An arginine on a loop near the C-terminus marked one edge of the site on the target, a YlxR domain-containing protein from Chloroflexota. The starting nanobody formed a salt bridge with it and covered the neighbouring alanine-rich helix. All structures and binding effects here, however plausible, were computed rather than measured.

Target: MAATQPARRKHTPQRTCIVCRGQFDKRRLTRIVRTPDAGVLVDPTGKRNGRGAYLCDQPACWAKVIRHAGILNQALNAAVTEAELAAIAADPRRPTGSEVE

Starting nanobody: QVQLVESGGGLVQAGDSLRLACAASGITGKLVAMGWFRQAPGKEREYIARIFMIVDATYYADSVKGRYTISRDNAKNTAYLQMNSLKPEDTANYYCAAEALRLSGDSGSLNFYWGQGTQVTVSS

Co-folded model of the target and the binder:
């Protein structure tokens, strides 16, 4: 063992953002899930059953997912509805300063 | 055609309260958020309060925090702004704003709409 590494913080798994493909601490990401019976929704706790995708906290990534719902459809093998996308856009974890002005 | 109609403005004295309302009609997508801007004479427009229409989340500018409360009635597509402890510097034209999402195929858009404004004048 050459050099002593700094003490690692309590482990949090890394996940990849479906838009920018960056890896982030899972706690900095928002999980969007296709549930078996409740459609596509934001899963803040990460505990819902279903196929999931992760979205980082960058405004550009949220804007892109909203403008191009095909990103979610492909990642989740889903057909995201207008109501589902509106609920994602209304989620408080969406960063402010998005360019809808 | 989307329309935002503000009401409840007027002339009041410092320390008074007012309640503004904004009713949205003609929304063709999903109403995501409503909010209020104000513009005093000779000043830039200031974003002062916002409420999300699907989840229970709000925003306030520091200039009004603690004195103003935004609320909603989803059945009426209406937002309300309760303004307490009014000061002469709150004098402004108050504009309602709304954010709506439409999805066509895979193409989403967030569209932003403005009302005509309602004047609030606070005399000392």
């Amino acid at each position: 063992m050459a050099a002593t590494q700094p003490a690692r913080r309590k482990h949090t798994p890394q996940r990849t953002c479906i838009v920018c493909r960056g890896q982030f601490d899972k706690r900095r990401l928002t999980r969007i899930v296709r549930t078996p019976d409740a459609g596509v929704l934001v899963d803040p706790t990460g505990k819902r059953n279903g196929r999931g995708a992760y979205l980082c906290d960058q405004p550009a990534c949220w804007a892109k997912v909203i403008r191009h719902a095909g990103i979610l459809n492909q990642a989740l093998n889903a057909a995201v509805t207008e109501a589902e996308l509106a609920a994602i856009a209304a989620d408080p974890r969406r960063p402010t300063g998005s360019e809808v002005e | 055609q989307v329309q935002l109609v503000e009401s409840g403005g007027g002339l009041v004295q410092a320390g008074d309260s007012l309640r503004l309302a904004c009713a949205a009609s003609g929304i063709t997508g999903k109403l995501v958020a409503m909010g209020w801007f104000r513009q005093a004479p000779g000043k830039e427009r200031e974003y002062i309060a916002r409420i999300f229409m699907i989840v229970d989340a709000t925003y306030y500018a520091d200039s009004v925090k603690g004195r103003y409360t935004i609320s909603r009635d989803n059945a009426k597509n209406t937002a309300y702004l309760q303004m307490n402890s009014l000061k002469p510097e709150d004098t402004a034209n108050y504009y309602c704003a709304a954010e709506a999402l439409r999805l066509s195929g895979d193409s989403g858009s967030l569209n932003f709409y403005w009302g005509q404004g309602t004047q609030v004048t606070v005399s000392s």

Residues below belong to the binder unless labelled as the target's. Each step was compared with the incumbent, the best design so far.

## Step 1: D106→S

D106 in CDR3 touched target G70, hydrogen-bonded to target N73 and paired backbones with target A69. In silico, D106→S did not alter affinity, and the incumbent stayed. Serine kept only the backbone bond, suggesting that the other contacts were dispensable.

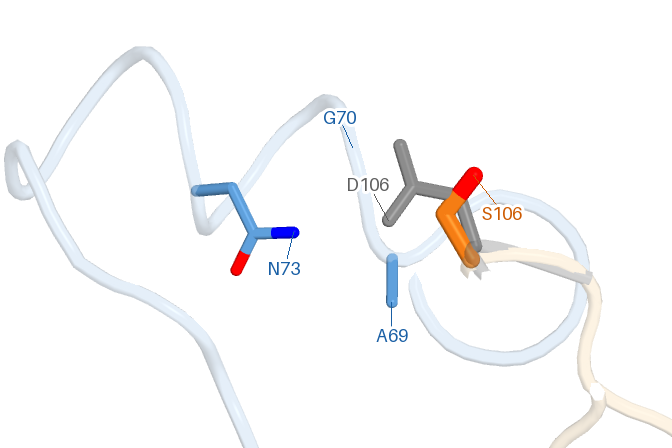
D106→S, with the old side chain gray, the new one orange, and target A69, G70 and N73 blue. Each close-up shows one of several predicted models, with close polar atoms joined by dashes; only those that persist from model to model count as bonds in the text.

## Step 2: T28→S/K30→V/D106→N

In CDR1, T28 had no stable contact and K30 lay against target E82, A83 and A86; D106 met target A69, G70 and N73. With these mutations, the complex was predicted to form as readily, so none was kept. Asparagine preserved the aspartate's contacts, while V30 lost target A83 and L110 lost target V100, apparently at little cost.

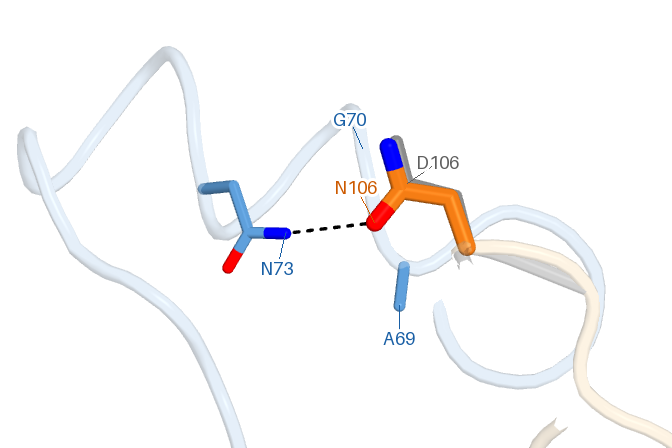
D106→N beside target A69, G70 and N73.

## Step 3: I54→D/L101→F/D106→E

I54 in CDR2 covered target A86, A87 and A90, L101 in CDR3 touched target L85 and A86, and D106 bonded to target A69 and N73. Were the set adopted, the target was expected to be held more weakly, so it was dropped. The pose shifted: D54 left the helix, F101 met target E82 and L85, and E106 only grazed target E82. Placing a charge against alanines was a plausible cause, though not isolated.

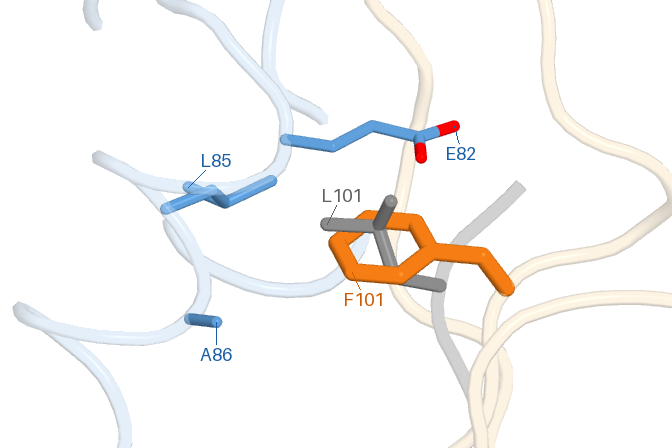
L101→F near target E82, L85 and A86, with the old binder laid onto the new pose.

## Step 4: F52→W/G108→E/L110→I

F52 in CDR2 rested on target A90; in CDR3, G108 paired backbones with target R67 and L110 touched target I66 and V100. In silico, the trio lowered affinity sharply and was discarded. No reliable pose emerged, leaving no contacts to explain the loss.

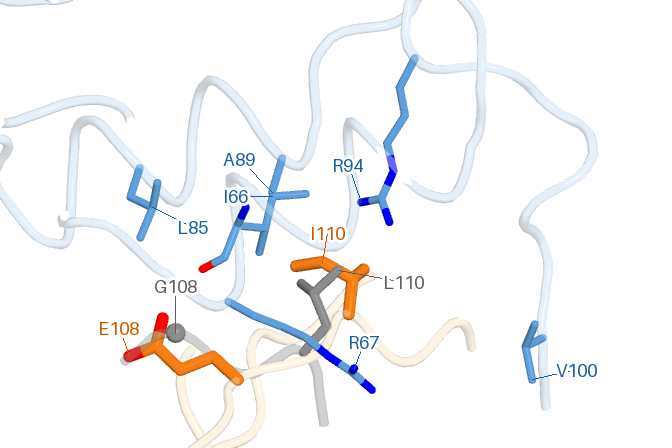
L110→I and G108→E with target I66, R67, L85 and V100.

## Step 5: A33→K

A33 in CDR1 had no lasting contact with the target. With lysine there, the complex was predicted to form more readily, making this the incumbent. K33 sat near the like-charged target R94, which R50 no longer approached, and F112 replaced L110 on target V100. Trading one repulsion for another did not clearly explain the gain.

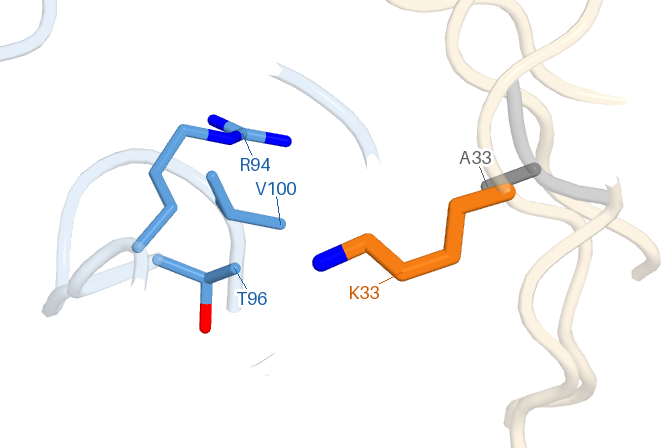
A33→K near target R94, T96 and V100.

## Step 6: S107→I

S107 in CDR3 just brushed target R67. Were isoleucine adopted, the target was expected to be held equally tightly, so serine stayed. I107 only skimmed target R67 and H68, probably burying little surface, and F112 slipped off target V100.

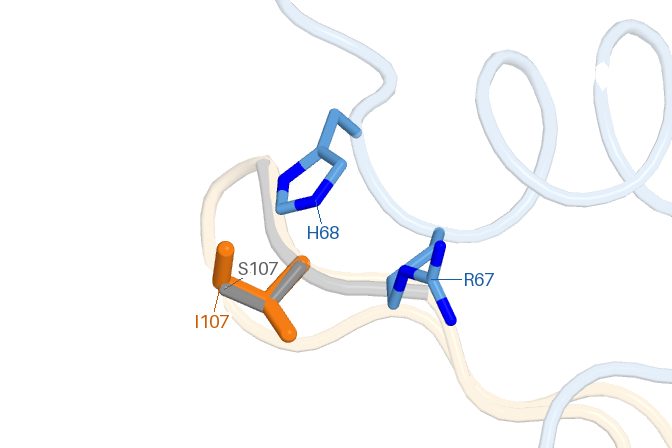
S107→I beside target R67 and H68.

## Step 7: K30→R

K30 lay along target E82, A83 and A86. In silico, K30→R left affinity about level and was not retained. Arginine reached the same residues, as suited another long, positive side chain, though F112 lost target V100.

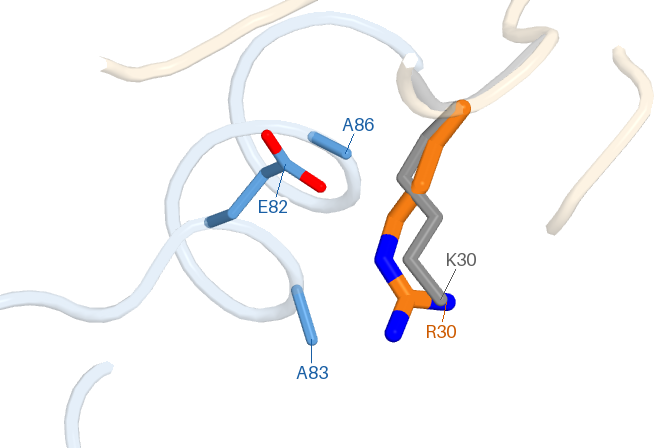
K30→R with target E82, A83 and A86.

## Step 8: F52→Y

In the incumbent, F52 rested on target A90 and P92. With tyrosine in its place, the complex was predicted to form more readily, and the mutation was carried forward. The ring kept both partners. Its hydroxyl may have suited the polar loop nearby, but no new bond accounted for the gain.

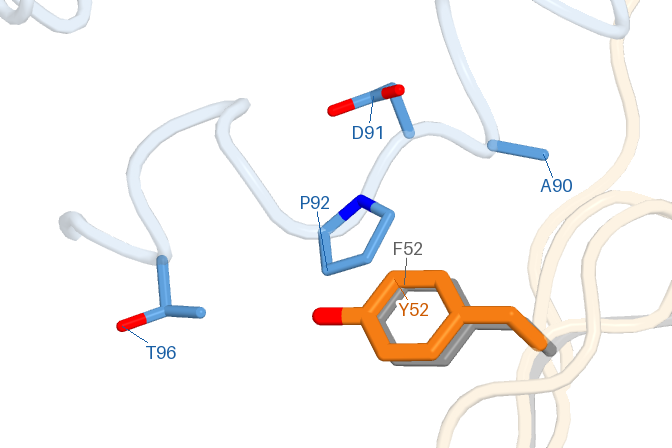
F52→Y near target A90, D91, P92 and T96.

## Step 9: G29→I/Y52→F/Y59→L

G29 in CDR1 grazed target E82, Y52 covered target A90 and P92, and Y59 in CDR2 had no stable partner. Were these mutations adopted, the target was expected to be held more weakly, so the incumbent stood. F52 kept its contacts and I29 and L59 made no lasting ones, while V32 lost target A86 and L103 lost target T81. Undoing step 8 probably contributed, and losing the glycine may have too.

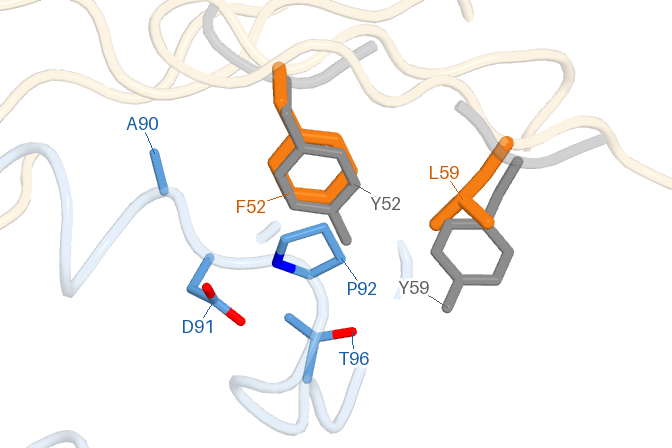
Y52→F and Y59→L near target A90, D91, P92 and T96.

## Step 10: L101→F

L101 sat against target L85 and A86. In silico, L101→F alone made no clear difference to affinity and was set aside. The ring additionally reached target I66 and E82, but other CDR3 residues lost target T81, G70 and a backbone bond to target I66, perhaps cancelling the benefit.

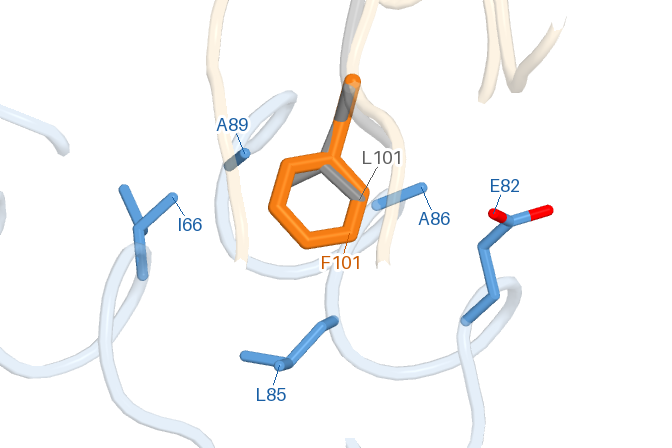
L101→F among target I66, E82, L85, A86 and A89.

## Step 11: Y52→R

Y52 spanned target A90 and P92. With arginine there, the complex was predicted to form less readily, so tyrosine stayed. R52 kept target P92, lost target A90 and approached target R94. Poorer nonpolar packing and charge repulsion were the likely costs.

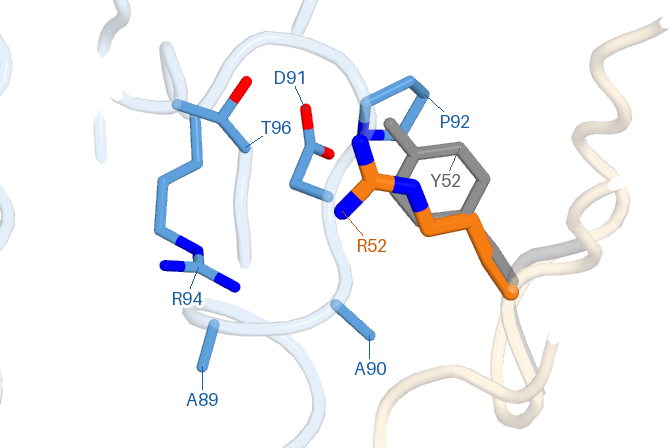
Y52→R near target A90, P92 and R94.

## Step 12: F112→N

F112 in CDR3 made only glancing contact with target E99. Were asparagine adopted, the target was expected to be held equally tightly, and the incumbent remained. N112 hydrogen-bonded to target E101 while V32 lost target A86, possibly an even trade.

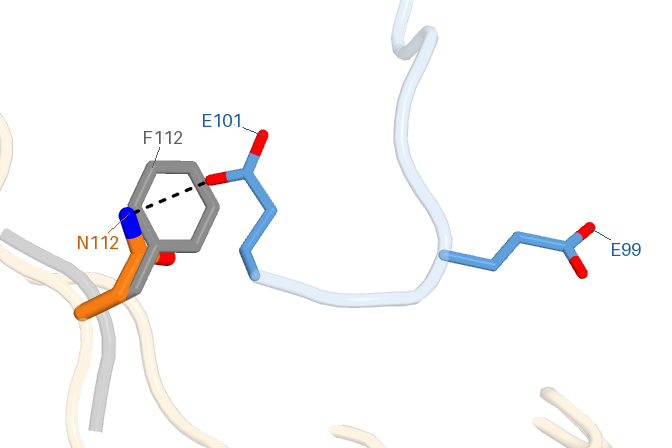
F112→N beside target E99 and E101.

## Step 13: G29→H

G29 lightly touched target E82. In silico, G29→H lowered affinity greatly and was rejected. Histidine found no stable partner, and neighbouring K30 lost target E82. Glycine permits backbone angles that other residues resist, so it may have shaped CDR1, consistent with step 9.

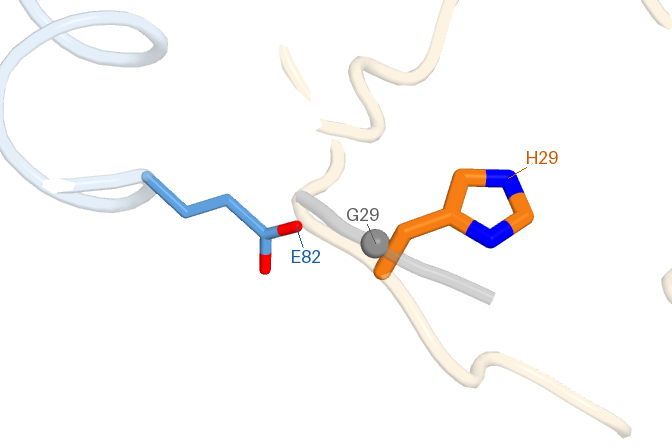
G29→H near target E82.

## Step 14: T58→A/L101→F/D106→G

T58 in CDR2 had no lasting contact, L101 touched target L85 and A86, and D106 met target A69, G70 and N73. With all three mutated, the complex was predicted to form more readily, and this became the incumbent.

F101 added target I66 and E82, while G106 kept just the backbone bond to target A69. A58 stayed out of contact, but Y59 replaced A57 on target P92. Since phenylalanine alone had been neutral, the gain seemed to need at least one companion mutation; perhaps glycine let CDR3 relax around the ring.

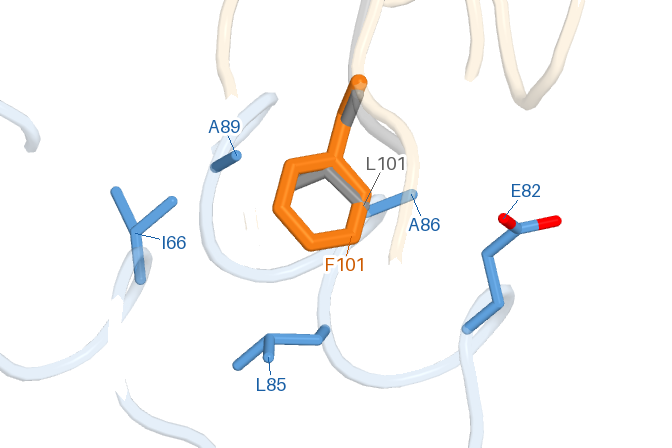
L101→F with target I66, E82, L85, A86 and A89.

## Step 15: E99→P/F101→A/R102→K

In CDR3, binder E99 formed the salt bridge to target R94, F101 contacted target I66, E82, L85 and A86, and R102 brushed target E82. Were the set adopted, the target was expected to be held far more weakly, so it was abandoned. The binder could not be placed with confidence. The lost charge, missing ring, rigid proline and replaced arginine could each have contributed.

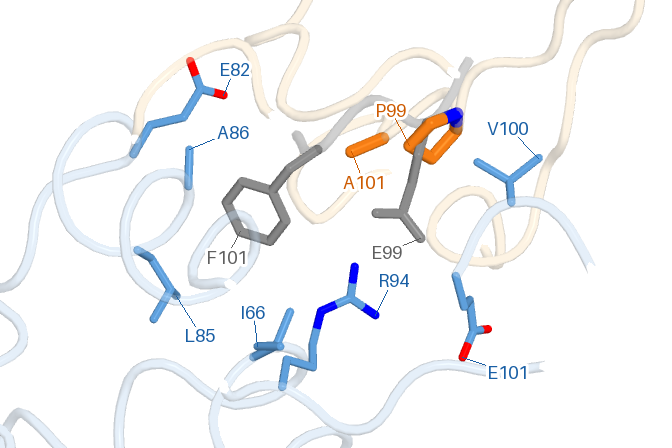
F101→A and E99→P near target I66, E82, L85, A86 and R94, with the variant laid onto the earlier pose.

## Step 16: V32→I/K33→R/F112→D

V32 in CDR1 touched target A90, K33 lay near target R94, and F112 now rested on target V100. In silico, these mutations lowered affinity steeply and were dropped. I32 added target A89, and R33 added target T96 while staying near target R94. D112 lost contact, I54 left target A86 and A87, and K30 left target A83. A bulkier CDR1 may have loosened the helix packing, or the target's acidic tail may have repelled aspartate.

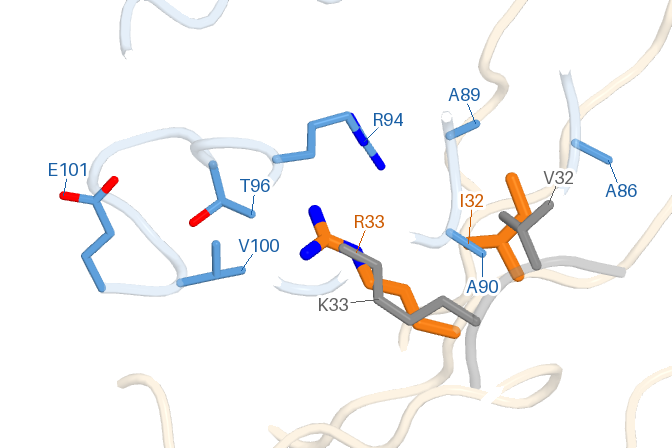
V32→I and K33→R near target A89, A90, R94 and T96.

## Step 17: G108→W

G108 shared a backbone hydrogen bond with target R67. With tryptophan there, the complex was predicted to form far less readily, so glycine stayed. W108 gave up that bond and lay on target E82 and L85, while L103 lost both its packing and its backbone bond with target E82. The large ring probably rearranged CDR3.

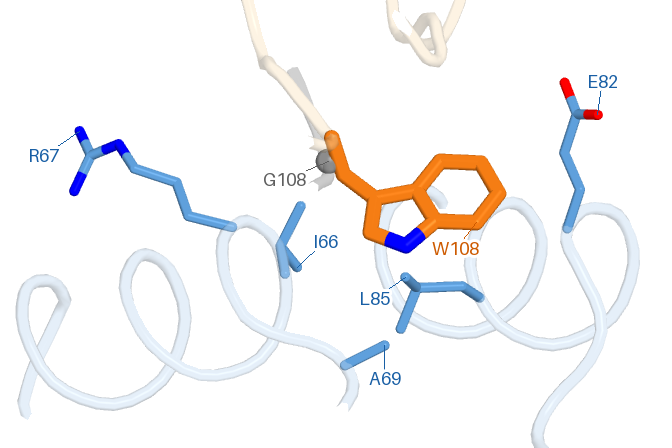
G108→W among target I66, R67, A69, E82 and L85.

## Step 18: R102→E

R102 scarcely reached target E82. Were glutamate adopted, the target was expected to be held far more weakly, and the incumbent stood. E102 had no stable partner, F101 and the L103 backbone disengaged from target E82, and K30 lost target A83. Reversing the charge likely turned attraction into repulsion, which can act without close contact.

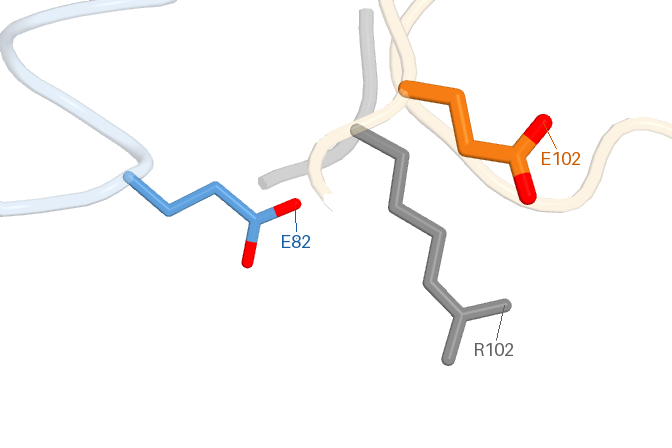
R102→E near target E82.

## Step 19: K30→N

K30 still touched target E82, A83 and A86. In silico, K30→N left affinity essentially unchanged and was not kept. Asparagine reached only target A86, suggesting that lysine's extra reach mattered little.

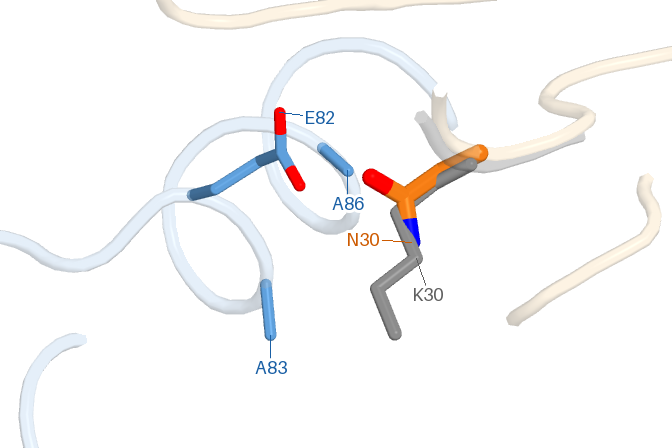
K30→N beside target E82, A83 and A86.

## The resulting design

The best design came from step 14 and carried A33→K/F52→Y/T58→A/L101→F/D106→G. It was predicted to bind far better than the start, with a confidently modelled interface.

Final nanobody: QVQLVESGGGLVQAGDSLRLACAASGITGKLVKMGWFRQAPGKEREYIARIYMIVDAAYYADSVKGRYTISRDNAKNTAYLQMNSLKPEDTANYYCAAEAFRLSGGSGSLNFYWGQGTQVTVSS

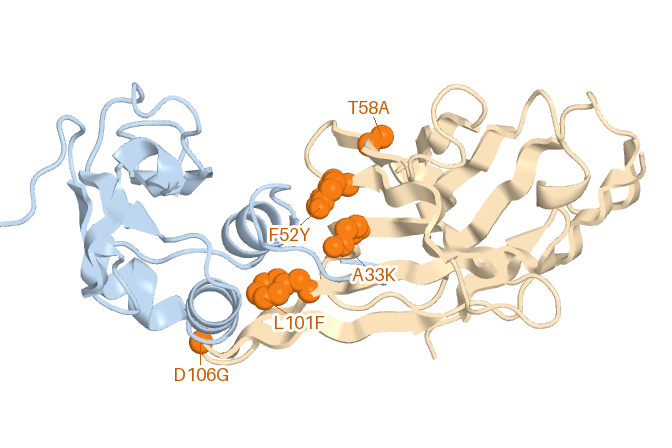
The final complex, with the target pale blue, the binder pale orange and the mutated side chains as orange spheres.

## What the target wanted

The predictions favored nonpolar cover for the target's alanine-rich helix, supplied by V32, I54, F101 and L103, and tyrosine over phenylalanine or arginine at position 52, against target A90 and P92. The favored design set binder E99 against target R94 and R102 near target E82, though only R102 was mutated alone. Lysine was preferred to alanine at 33, for unclear reasons. CDR3 also held target R67 and A69 through its backbone, with glycine favored at 108 and serine, asparagine or glycine tolerated at 106.

Positions 30 and 107 accepted the substitutions tried, and 112 accepted asparagine. The predictions disfavored bulk in place of G29 or G108, an acid at 102, a positive charge at 52 and, less certainly, acids at 54 or 112. Added contacts alone did not ensure better predicted binding; loop shape and charge pairing appeared to matter as well.